Recognizing a charged helical surface: an antibody Fv against a DUF465 protein

A helical surface rich in charged side chains poses a problem of compensation. Its acids and bases are well served by water, and a binder that covers them must replace that solvation while also fitting the nonpolar groups between them. The target here, a DUF465 domain-containing protein from Acidobacteriota, presents such a surface to an antibody Fv.

Target sequence: METVPPEDISARLMESNEEYRTLARKHSNYDRRLEELSARRFPSTDEQVETQRLKKLKLQLKDRMHAILREHQARAS

Starting Fv: VH: EVKLQESGPSLVKPSQTLSLTCSVTGDSVTKHGWSWIRQFPGNRLEYMGFVSSSGDTTYNPSLKSRISITRDTSKNQYYLDLNSVTTEDTAVYYCANRGLAYWGQGTTVTVSS VL: DIELTQSPATLSVTPGNSVSISCRASQSVTVIHGLNLLFWYQQKSHESPRLLIKYGSRLVSGIPSRFSGSGSGTDFTLSINSVETEDLAVYFCQQGFGDPRTFGGGTKLEIK

Folding the sequences together gives this model.
């Protein structure tokens, strides 16, 4: 019972941790916007810049979310 | 066990402010986020907004200019204020935790002249 | 806003039979690690909603095992195996991904 799967910890964090919930929603919104941009045949210069910016931001959010998740896994063990 | 209880007037006149209280027992109002939801005649549910454990608020954009959610930590209560009501605001109002797992019993508010 | 479309609007069933209720979201409600921010509620007459299913498929403690949930992304299903007369209610899906959170229009389950 000591090791909790990441998705179980993620669900608990979505309910109890304001930072984690905010990060998860932002990450998914950036992901959705990136899917929209990737569907463009002829992206404008602004759209190309936005794509690169969102990829960077999405990575930063994911890294912070993993850090929070690891902290909670360590306390659970 | 967390328990939530709505209180406030059952009748409000158009153009007035609807003010409701949710009393929380079994947990601290500052440790979690808390929500307001309403249910119109005909069963449609609308999420109105919430206040976070840090006191930050998030409101449904359809209500943003009219809604305020606040809390009083000493009374372990949180509040809904909805300004400039019309008959279309007639509904059952629920308080709930952020995860919407614990709901109050609901209080019926009628907006009528 | 993320729209949730439930179908059918009304279901009539003989006790002992099984039913399924569909909830379709206008955009995906699945987040990192595959977590589905989709929830199912039961509301009996003159009661507040009761949470049945969390995260698309996770049965809430104390809810009978005849209730189950499935799906991901935009398409979700609530299933009730061997419906009982006490299951007479309106059933709602709710998404927690978007701002604002939204509910489906409800499915009324009638018992013959």
């Amino acid at each position: 019972m000591e090791t909790v799967p990441p998705e179980d910890i993620s669900a608990r964090l979505m309910e109890s941790n304001e930072e984690y919930r905010t990060l998860a929603r932002k990450h998914s919104n950036y992901d959705r916007r990136l899917e929209e941009l990737s569907a463009r045949r002829f992206p404008s210069t602004d759209e190309q810049v936005e794509t690169q910016r969102l990829k960077k931001l999405k990575l930063q959010l994911k890294d912070r979310m993993h850090a929070i998740l690891r902290e909670h896994q360590a306390r659970a063990s | 066990e967390v328990k939530l209880q709505e209180s406030g007037p059952s009748l409000v006149k158009p153009s007035q402010t609807l003010s409701l209280t949710c009393s929380v027992t079994g947990d601290s109002v500052t440790k979690h986020g808390w929500s307001w939801i309403r249910q119109f005649p005909g069963n449609r549910l609308e999420y109105m907004g919430f206040v976070s454990s840090s006191g930050d608020t998030t409101y449904n954009p359809s209500l943003k200019s009219r809604i305020s959610i606040t809390r009083d930590t000493s009374k372990n209560q949180y509040y809904l204020d909805l300004n400039s009501v019309t008959t279309e605001d007639t509904a059952v109002y629920y308080c709930a935790n952020r995860g919407l797992a614990y709901w109050g019993q609901g209080t019926t508010v009628t907006v009528s002249s | 806003d993320i729209e949730l479309t439930q179908s059918p609007a009304t279901l009539s069933v003989t006790p002992g039979n099984s039913v399924s209720i569909s909830c379709r979201a206008s955009q995906s409600v699945t987040v990192i690690h595959g977590l589905n921010l989709l929830f199912w509620y039961q509301q009996k007459s003159h009661e507040s909603p009761r949470l049945l299913i969390k995260y698309g498929s996770r049965l809430v403690s104390g809810i009978p095992s005849r209730f189950s949930g499935s799906g991901s992304g935009t398409d979700f299903t609530l299933s009730i195996n061997s419906v009982e007369t006490e299951d007479l209610a309106v059933y709602f899906c709710q998404q927690g991904f978007g701002d604002p959170r939204t509910f489906g229009g409800g499915t009324k389950l009638e018992i013959k």

Binder residues are marked HC (heavy chain) or LC (light chain), and unmarked residues belong to the target. Numbering runs sequentially along each chain and follows no antibody scheme. All structures and binding effects come from computation, not measurement.

The starting Fv engages mainly through its light chain. LC I32, LC L35 and LC L37 rest against M65, S10 and A11, and M14, respectively. Salt bridges join LC R58 to D8, LC K54 to E15, HC R98 to E18 and LC D99 to R25. Each step is compared with the reference, the best design up to that point, and is carried forward only if it improves on it.

The first step makes LC V31Y/I32T in CDR-L1. Relative to the starting design, the pair is predicted to weaken association. LC V31 grazes A24 and LC I32 lies against M65, whereas the variant cannot be placed reliably on the target. A bulky tyrosine may crowd the helix, or a small polar threonine may cover M65 poorly, but the two effects cannot be separated.

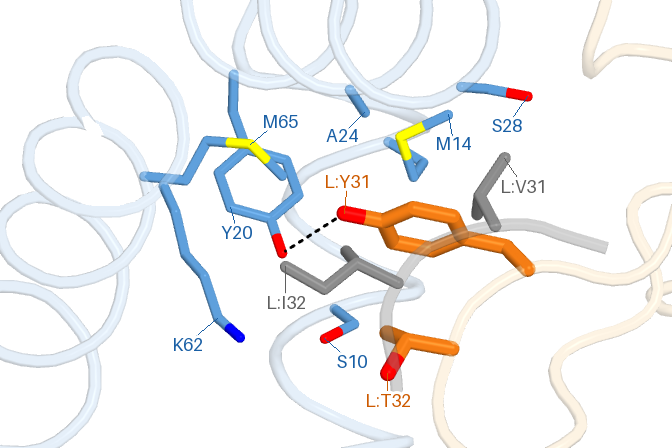
LC V31Y/I32T near A24, S28, K62 and M65, with old side chains in gray, new ones in orange and target residues in blue. Only one of the repeated predictions is pictured each time, with dashes for its possible hydrogen bonds; the text counts only contacts that most of the models share.

The next step is LC H33F, in the same loop. Versus the reference, it is predicted to bind better, and it is kept. The histidine makes only glancing contact with E7, S10, Y20, H66 and L69, while phenylalanine settles against H66 and L69. A larger ring with no polar nitrogens to desolvate plausibly suits this partly hydrophobic patch.

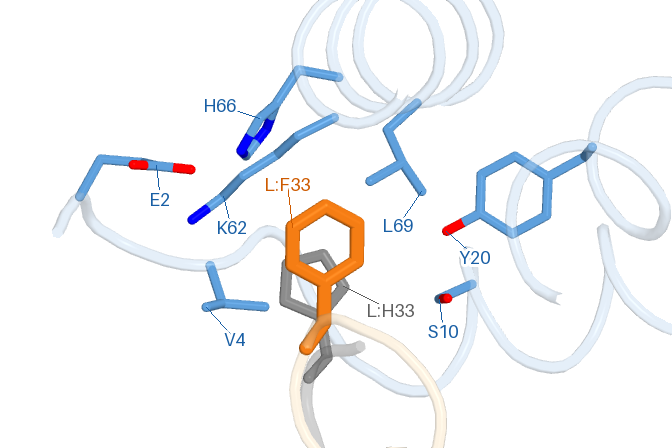
LC H33F with S10, Y20, K62, H66 and L69 among the surrounding target residues.

HC D56S, in CDR-H2, leaves predicted affinity essentially unchanged. Neither aspartate nor serine has a lasting contact with the target, so removing this charge apparently matters little. The reference stands.

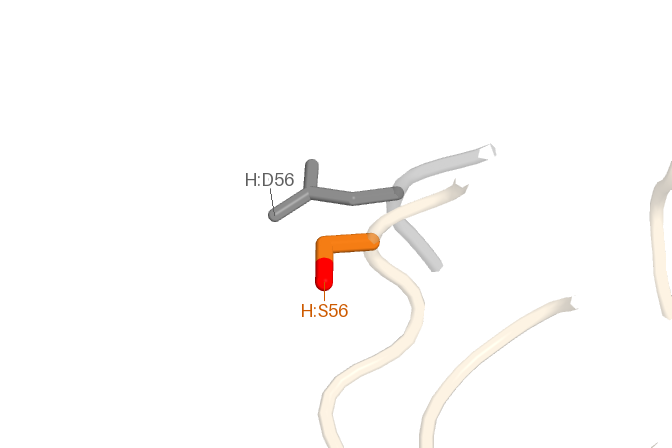
HC D56S, with no target residue close enough to be drawn.

Should HC H32Q and LC G98E be made together, recognition is expected to continue much as before, and neither is kept. HC position 32, in CDR-H1, stays clear of the target. In CDR-L3, the glutamate only brushes R25, as the glycine does. Opposite charges can be neighbors without forming a salt bridge.

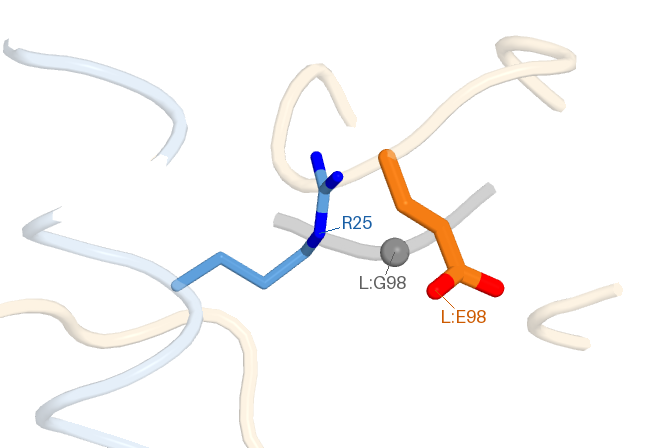
LC G98E beside R25.

Relative to the reference, LC I32M/R101D strengthens the modelled association, and both substitutions are adopted. The isoleucine now lies against H27, K62 and M65, and the longer, more flexible methionine keeps these contacts while reaching H66. In CDR-L3, LC R101 holds a positive charge close to R21. Aspartate removes that pairing, though it gains no steady contact. Fuller packing and reduced repulsion are both reasonable explanations, and neither is tested alone.

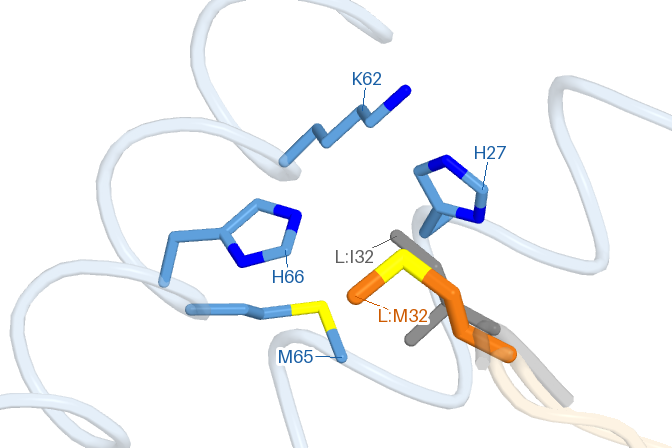
LC I32M among H27, K62, M65 and H66.

The CDR-L1 triple substitution LC M32V/F33S/L35I is predicted to bind far worse than the reference. Beforehand, the methionine covers H27, K62, M65 and H66, the phenylalanine meets P6, E7, H66 and L69, and the leucine lies over S10 and A11. Afterward, no dependable binding arrangement emerges. Shrinking two side chains and shifting the branch point of a third probably dismantles the loop's nonpolar face, although the share of each is unknown.

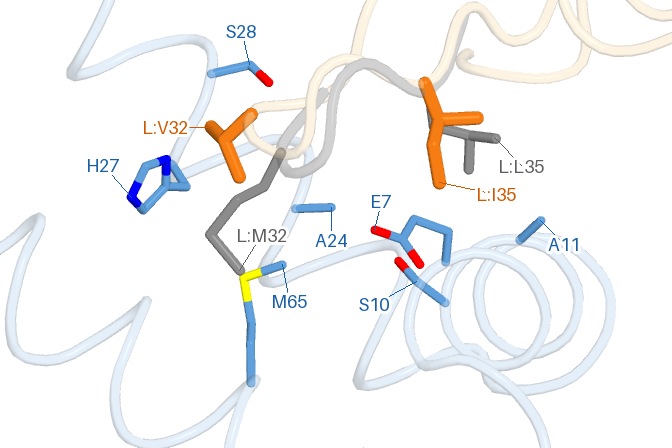
LC M32V/L35I with S10, A11, H27 and M65 among the nearby target residues.

The effect of HC G99F, in CDR-H3, is to raise computed affinity, and it joins the reference. Glycine offers the target no steady contact, whereas the new ring lies against E15 and R21. Charged residues carry methylene groups as well as charges, and the phenylalanine likely profits from covering them.

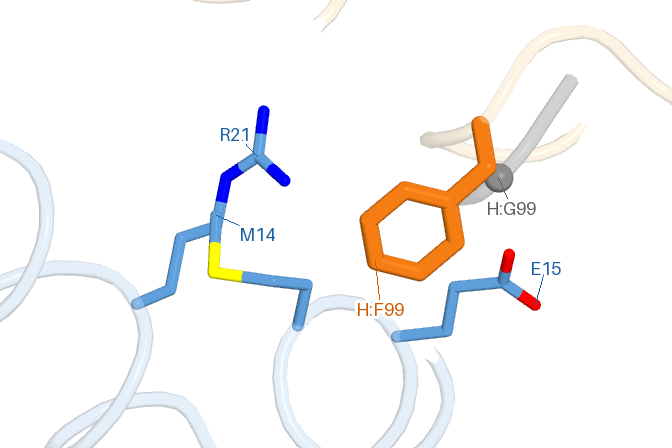
HC G99F near M14, E15 and R21.

Should LC F97G be made in CDR-L3, recognition is expected to deteriorate. Phenylalanine lies along R25, S28 and N29, and its backbone hydrogen-bonds to R25. With glycine, the backbone bonds to S28 and R32 instead, while LC Q27 gains contact with R32 and LC D99 a hydrogen bond to N29. Lost are the contact of LC V31 with A24 and the hydrogen bonds from LC T30 to S28 and LC R58 to E7. The rearranged interface apparently cannot make up for the missing ring, so phenylalanine stays.

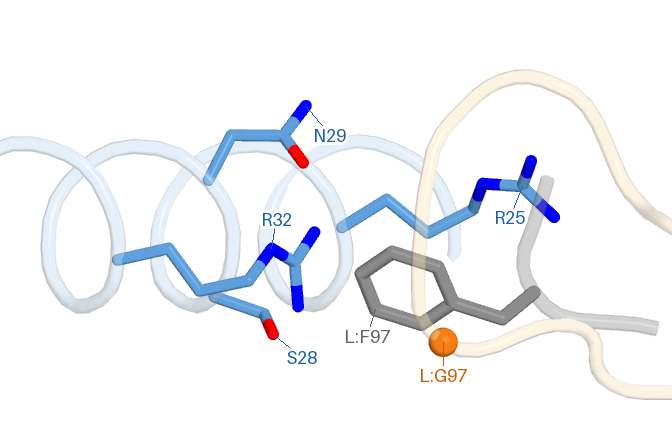
LC F97G beside R25, S28, N29 and R32.

Relative to the reference, LC S57K in CDR-L2 does not appreciably alter the predicted association and is not adopted. Serine has no steady partner, and lysine forms a salt bridge with E7. However, neighboring LC R58 loses its hydrogen bond to the E7 backbone, so one polar interaction may simply be traded for another.

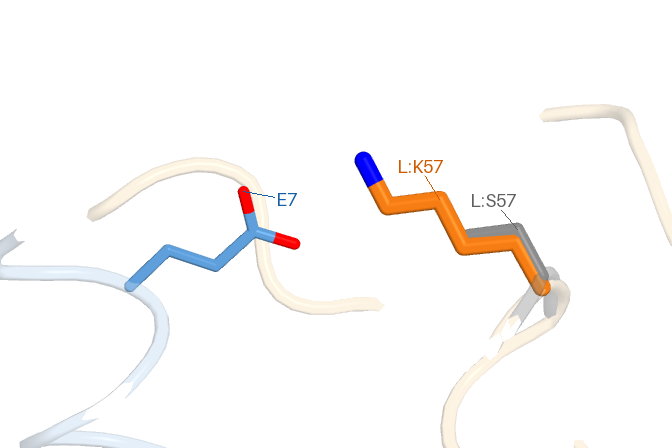
LC S57K beside E7.

Versus the same reference, LC S57K/G98D is computed to bind worse and is set aside. The lysine again bridges to E7 while the LC R58 hydrogen bond disappears. The aspartate, replacing a glycine with no steady contact in this reference, only skims R25 and N29. Since the lysine alone is neutral, suspicion falls on the aspartate.

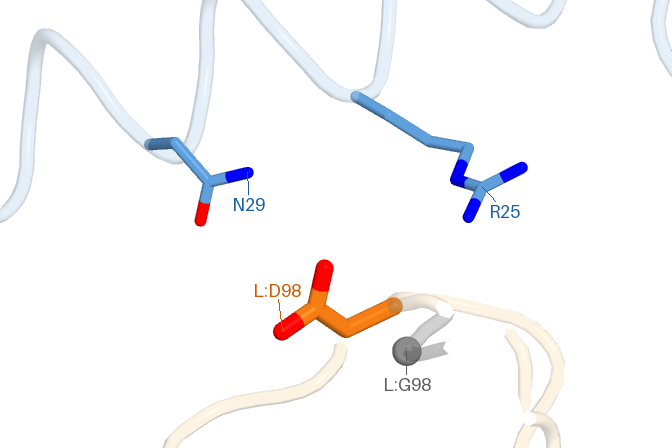
LC G98D near R25 and N29.

On its own, LC G98D lowers predicted affinity, which supports that suspicion. The aspartate makes only slight contact with R25, while the salt bridge from HC R98 to E18 and the contact of LC F97 with N29 are lost. Charge alone is an unlikely cause, since glutamate was tolerated here in an earlier background. The shorter aspartate may disturb the loop, and glycine is retained.

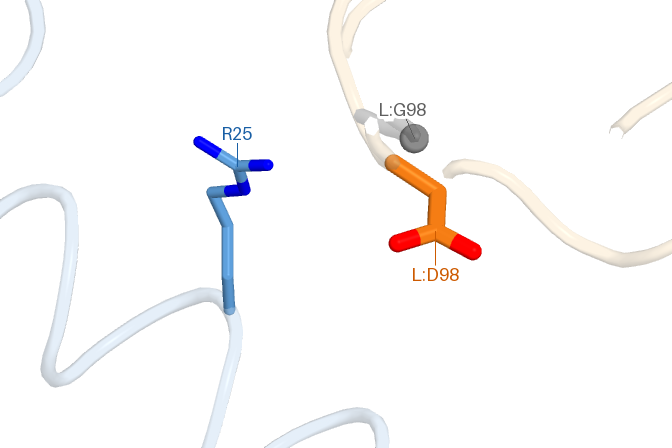
LC G98D beside R25.

Should LC T30L/G34N be made in CDR-L1, recognition is expected to improve, and the pair enters the reference. LC position 30 hydrogen-bonds to S28 through its backbone with either side chain. LC G34 grazes E7, and the asparagine has no persistent contact. These contacts do not explain the gain.

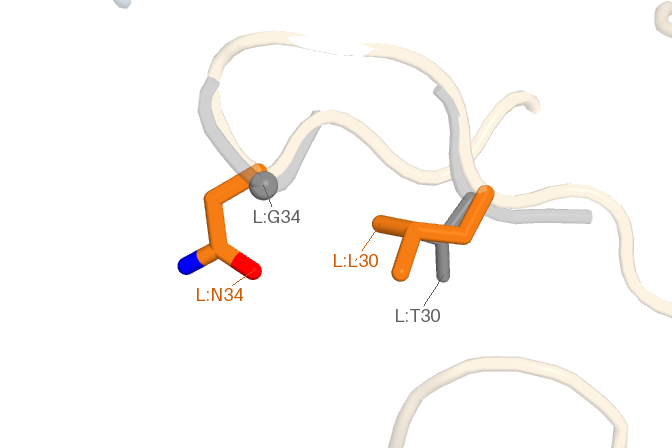
LC T30L/G34N, with no target residue close enough to be drawn.

Relative to the reference, LC V29L/S57K/D101P strengthens the predicted association, and all three are carried forward. LC positions 29 and 101, in CDR-L1 and CDR-L3, have no steady target contact before or after. The lysine bridges to E7, and this time LC R58 also gains a salt bridge with E7 and closer contact with D8, while LC Y55 comes against M14. CDR-L2 thus appears better seated, perhaps through indirect effects of the leucine or proline. The lysine cannot take sole credit, having brought no gain alone.

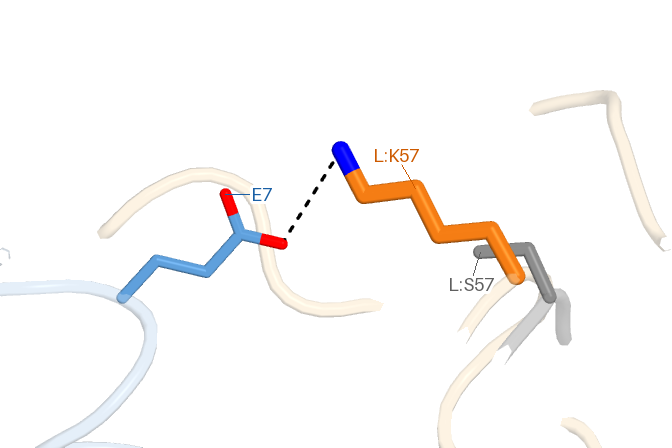
LC S57K next to E7.

Versus this reference, LC L35F in CDR-L1 is predicted to bind far worse and is rejected. The ring keeps leucine's contacts with S10 and A11 and adds E7. Yet LC F33 loses P6, LC K57 loses its salt bridge with E7, and LC R58 no longer rests against D8. The extra bulk probably displaces this end of the helix from the surrounding loops.

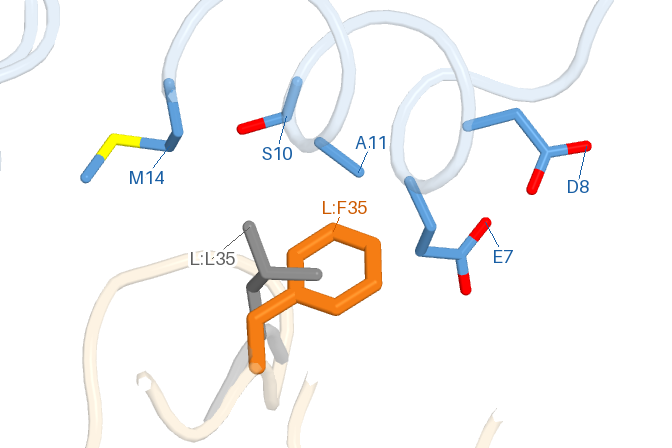
LC L35F among E7, D8, S10, A11 and M14.

Together, HC F99E and LC Y55R lower computed affinity sharply, and the reference stands. In CDR-H3, glutamate touches E15 as the phenylalanine does, but sets acid against acid. In CDR-L2, arginine keeps contact with A11 and turns the tyrosine's hydrogen bond to E15 into a salt bridge, but gives up M14. LC Q27 gains a hydrogen bond to R32, while LC K57 and LC R58 lose their bridges to E7 and the latter its close fit against D8. Either lost ring could be responsible, and the new ion pair evidently does not compensate.

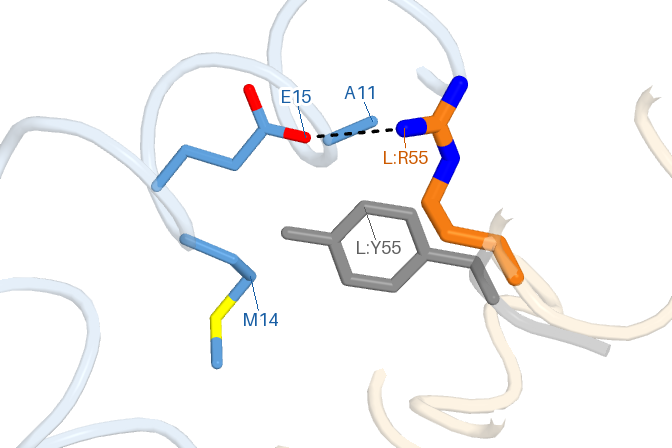
LC Y55R near A11, M14 and E15.

Should HC T58I/F99N and LC M32I be made together, recognition is expected to deteriorate greatly, and none is kept. HC position 58, in CDR-H2, has no steady contact either way. The asparagine exchanges the ring's packing against E15 for a hydrogen bond to its backbone. The isoleucine retains H27, K62 and M65 but not H66, and LC F97 loses side-chain contact with R25. Diminished packing is a likely cause, though it cannot be assigned to one substitution.

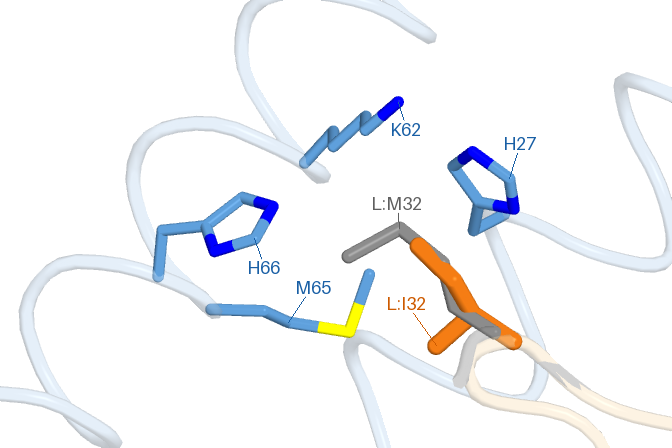
LC M32I among H27, K62, M65 and H66.

The best design is therefore the one formed by the LC V29L/S57K/D101P step. It differs from the start by HC G99F and LC V29L/T30L/I32M/H33F/G34N/S57K/R101P. It is predicted to bind far better than the starting Fv, and its interface is modelled with confidence.

Final Fv: VH: EVKLQESGPSLVKPSQTLSLTCSVTGDSVTKHGWSWIRQFPGNRLEYMGFVSSSGDTTYNPSLKSRISITRDTSKNQYYLDLNSVTTEDTAVYYCANRFLAYWGQGTTVTVSS VL: DIELTQSPATLSVTPGNSVSISCRASQSLLVMFNLNLLFWYQQKSHESPRLLIKYGKRLVSGIPSRFSGSGSGTDFTLSINSVETEDLAVYFCQQGFGDPPTFGGGTKLEIK

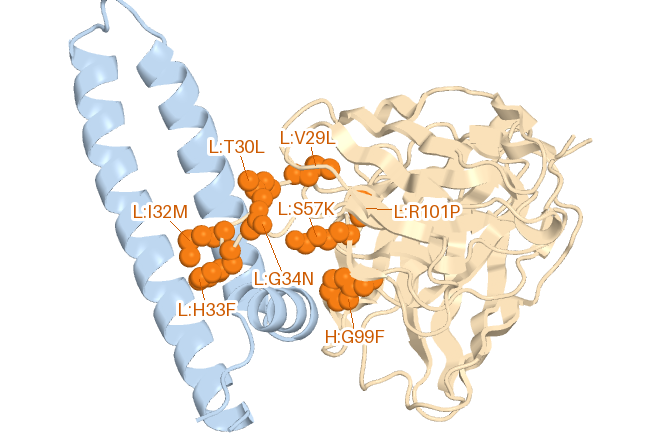
The final complex, with the target in pale blue, the binder in pale orange and side chains that differ from the start as orange spheres.

For this target, the predictions favor well-fitted nonpolar side chains. Those with individual support are phenylalanine at LC 33 against H66 and L69, at LC 97 along R25, S28 and N29, and at HC 99 against E15, together with leucine at LC 35 over S10 and A11. Methionine at LC 32, reaching from H27 to H66, and tyrosine at LC 55, spanning A11, M14 and E15, are favored on the evidence of combined substitutions. LC V31 and LC L37 complete this surface at A24 and M14.

Around it, the favored design matches charges, with LC K57 and LC R58 at E7 and D8, LC K54 at E15, HC R98 at E18 and LC D99 at R25. The predictions disfavor an aromatic ring at LC 35, aspartate at LC 98, and combinations that shrink the CDR-L1 side chains or trade the interface rings for polar groups. An added salt bridge or hydrogen bond is not enough in itself, and appears useful only when the neighboring contacts survive.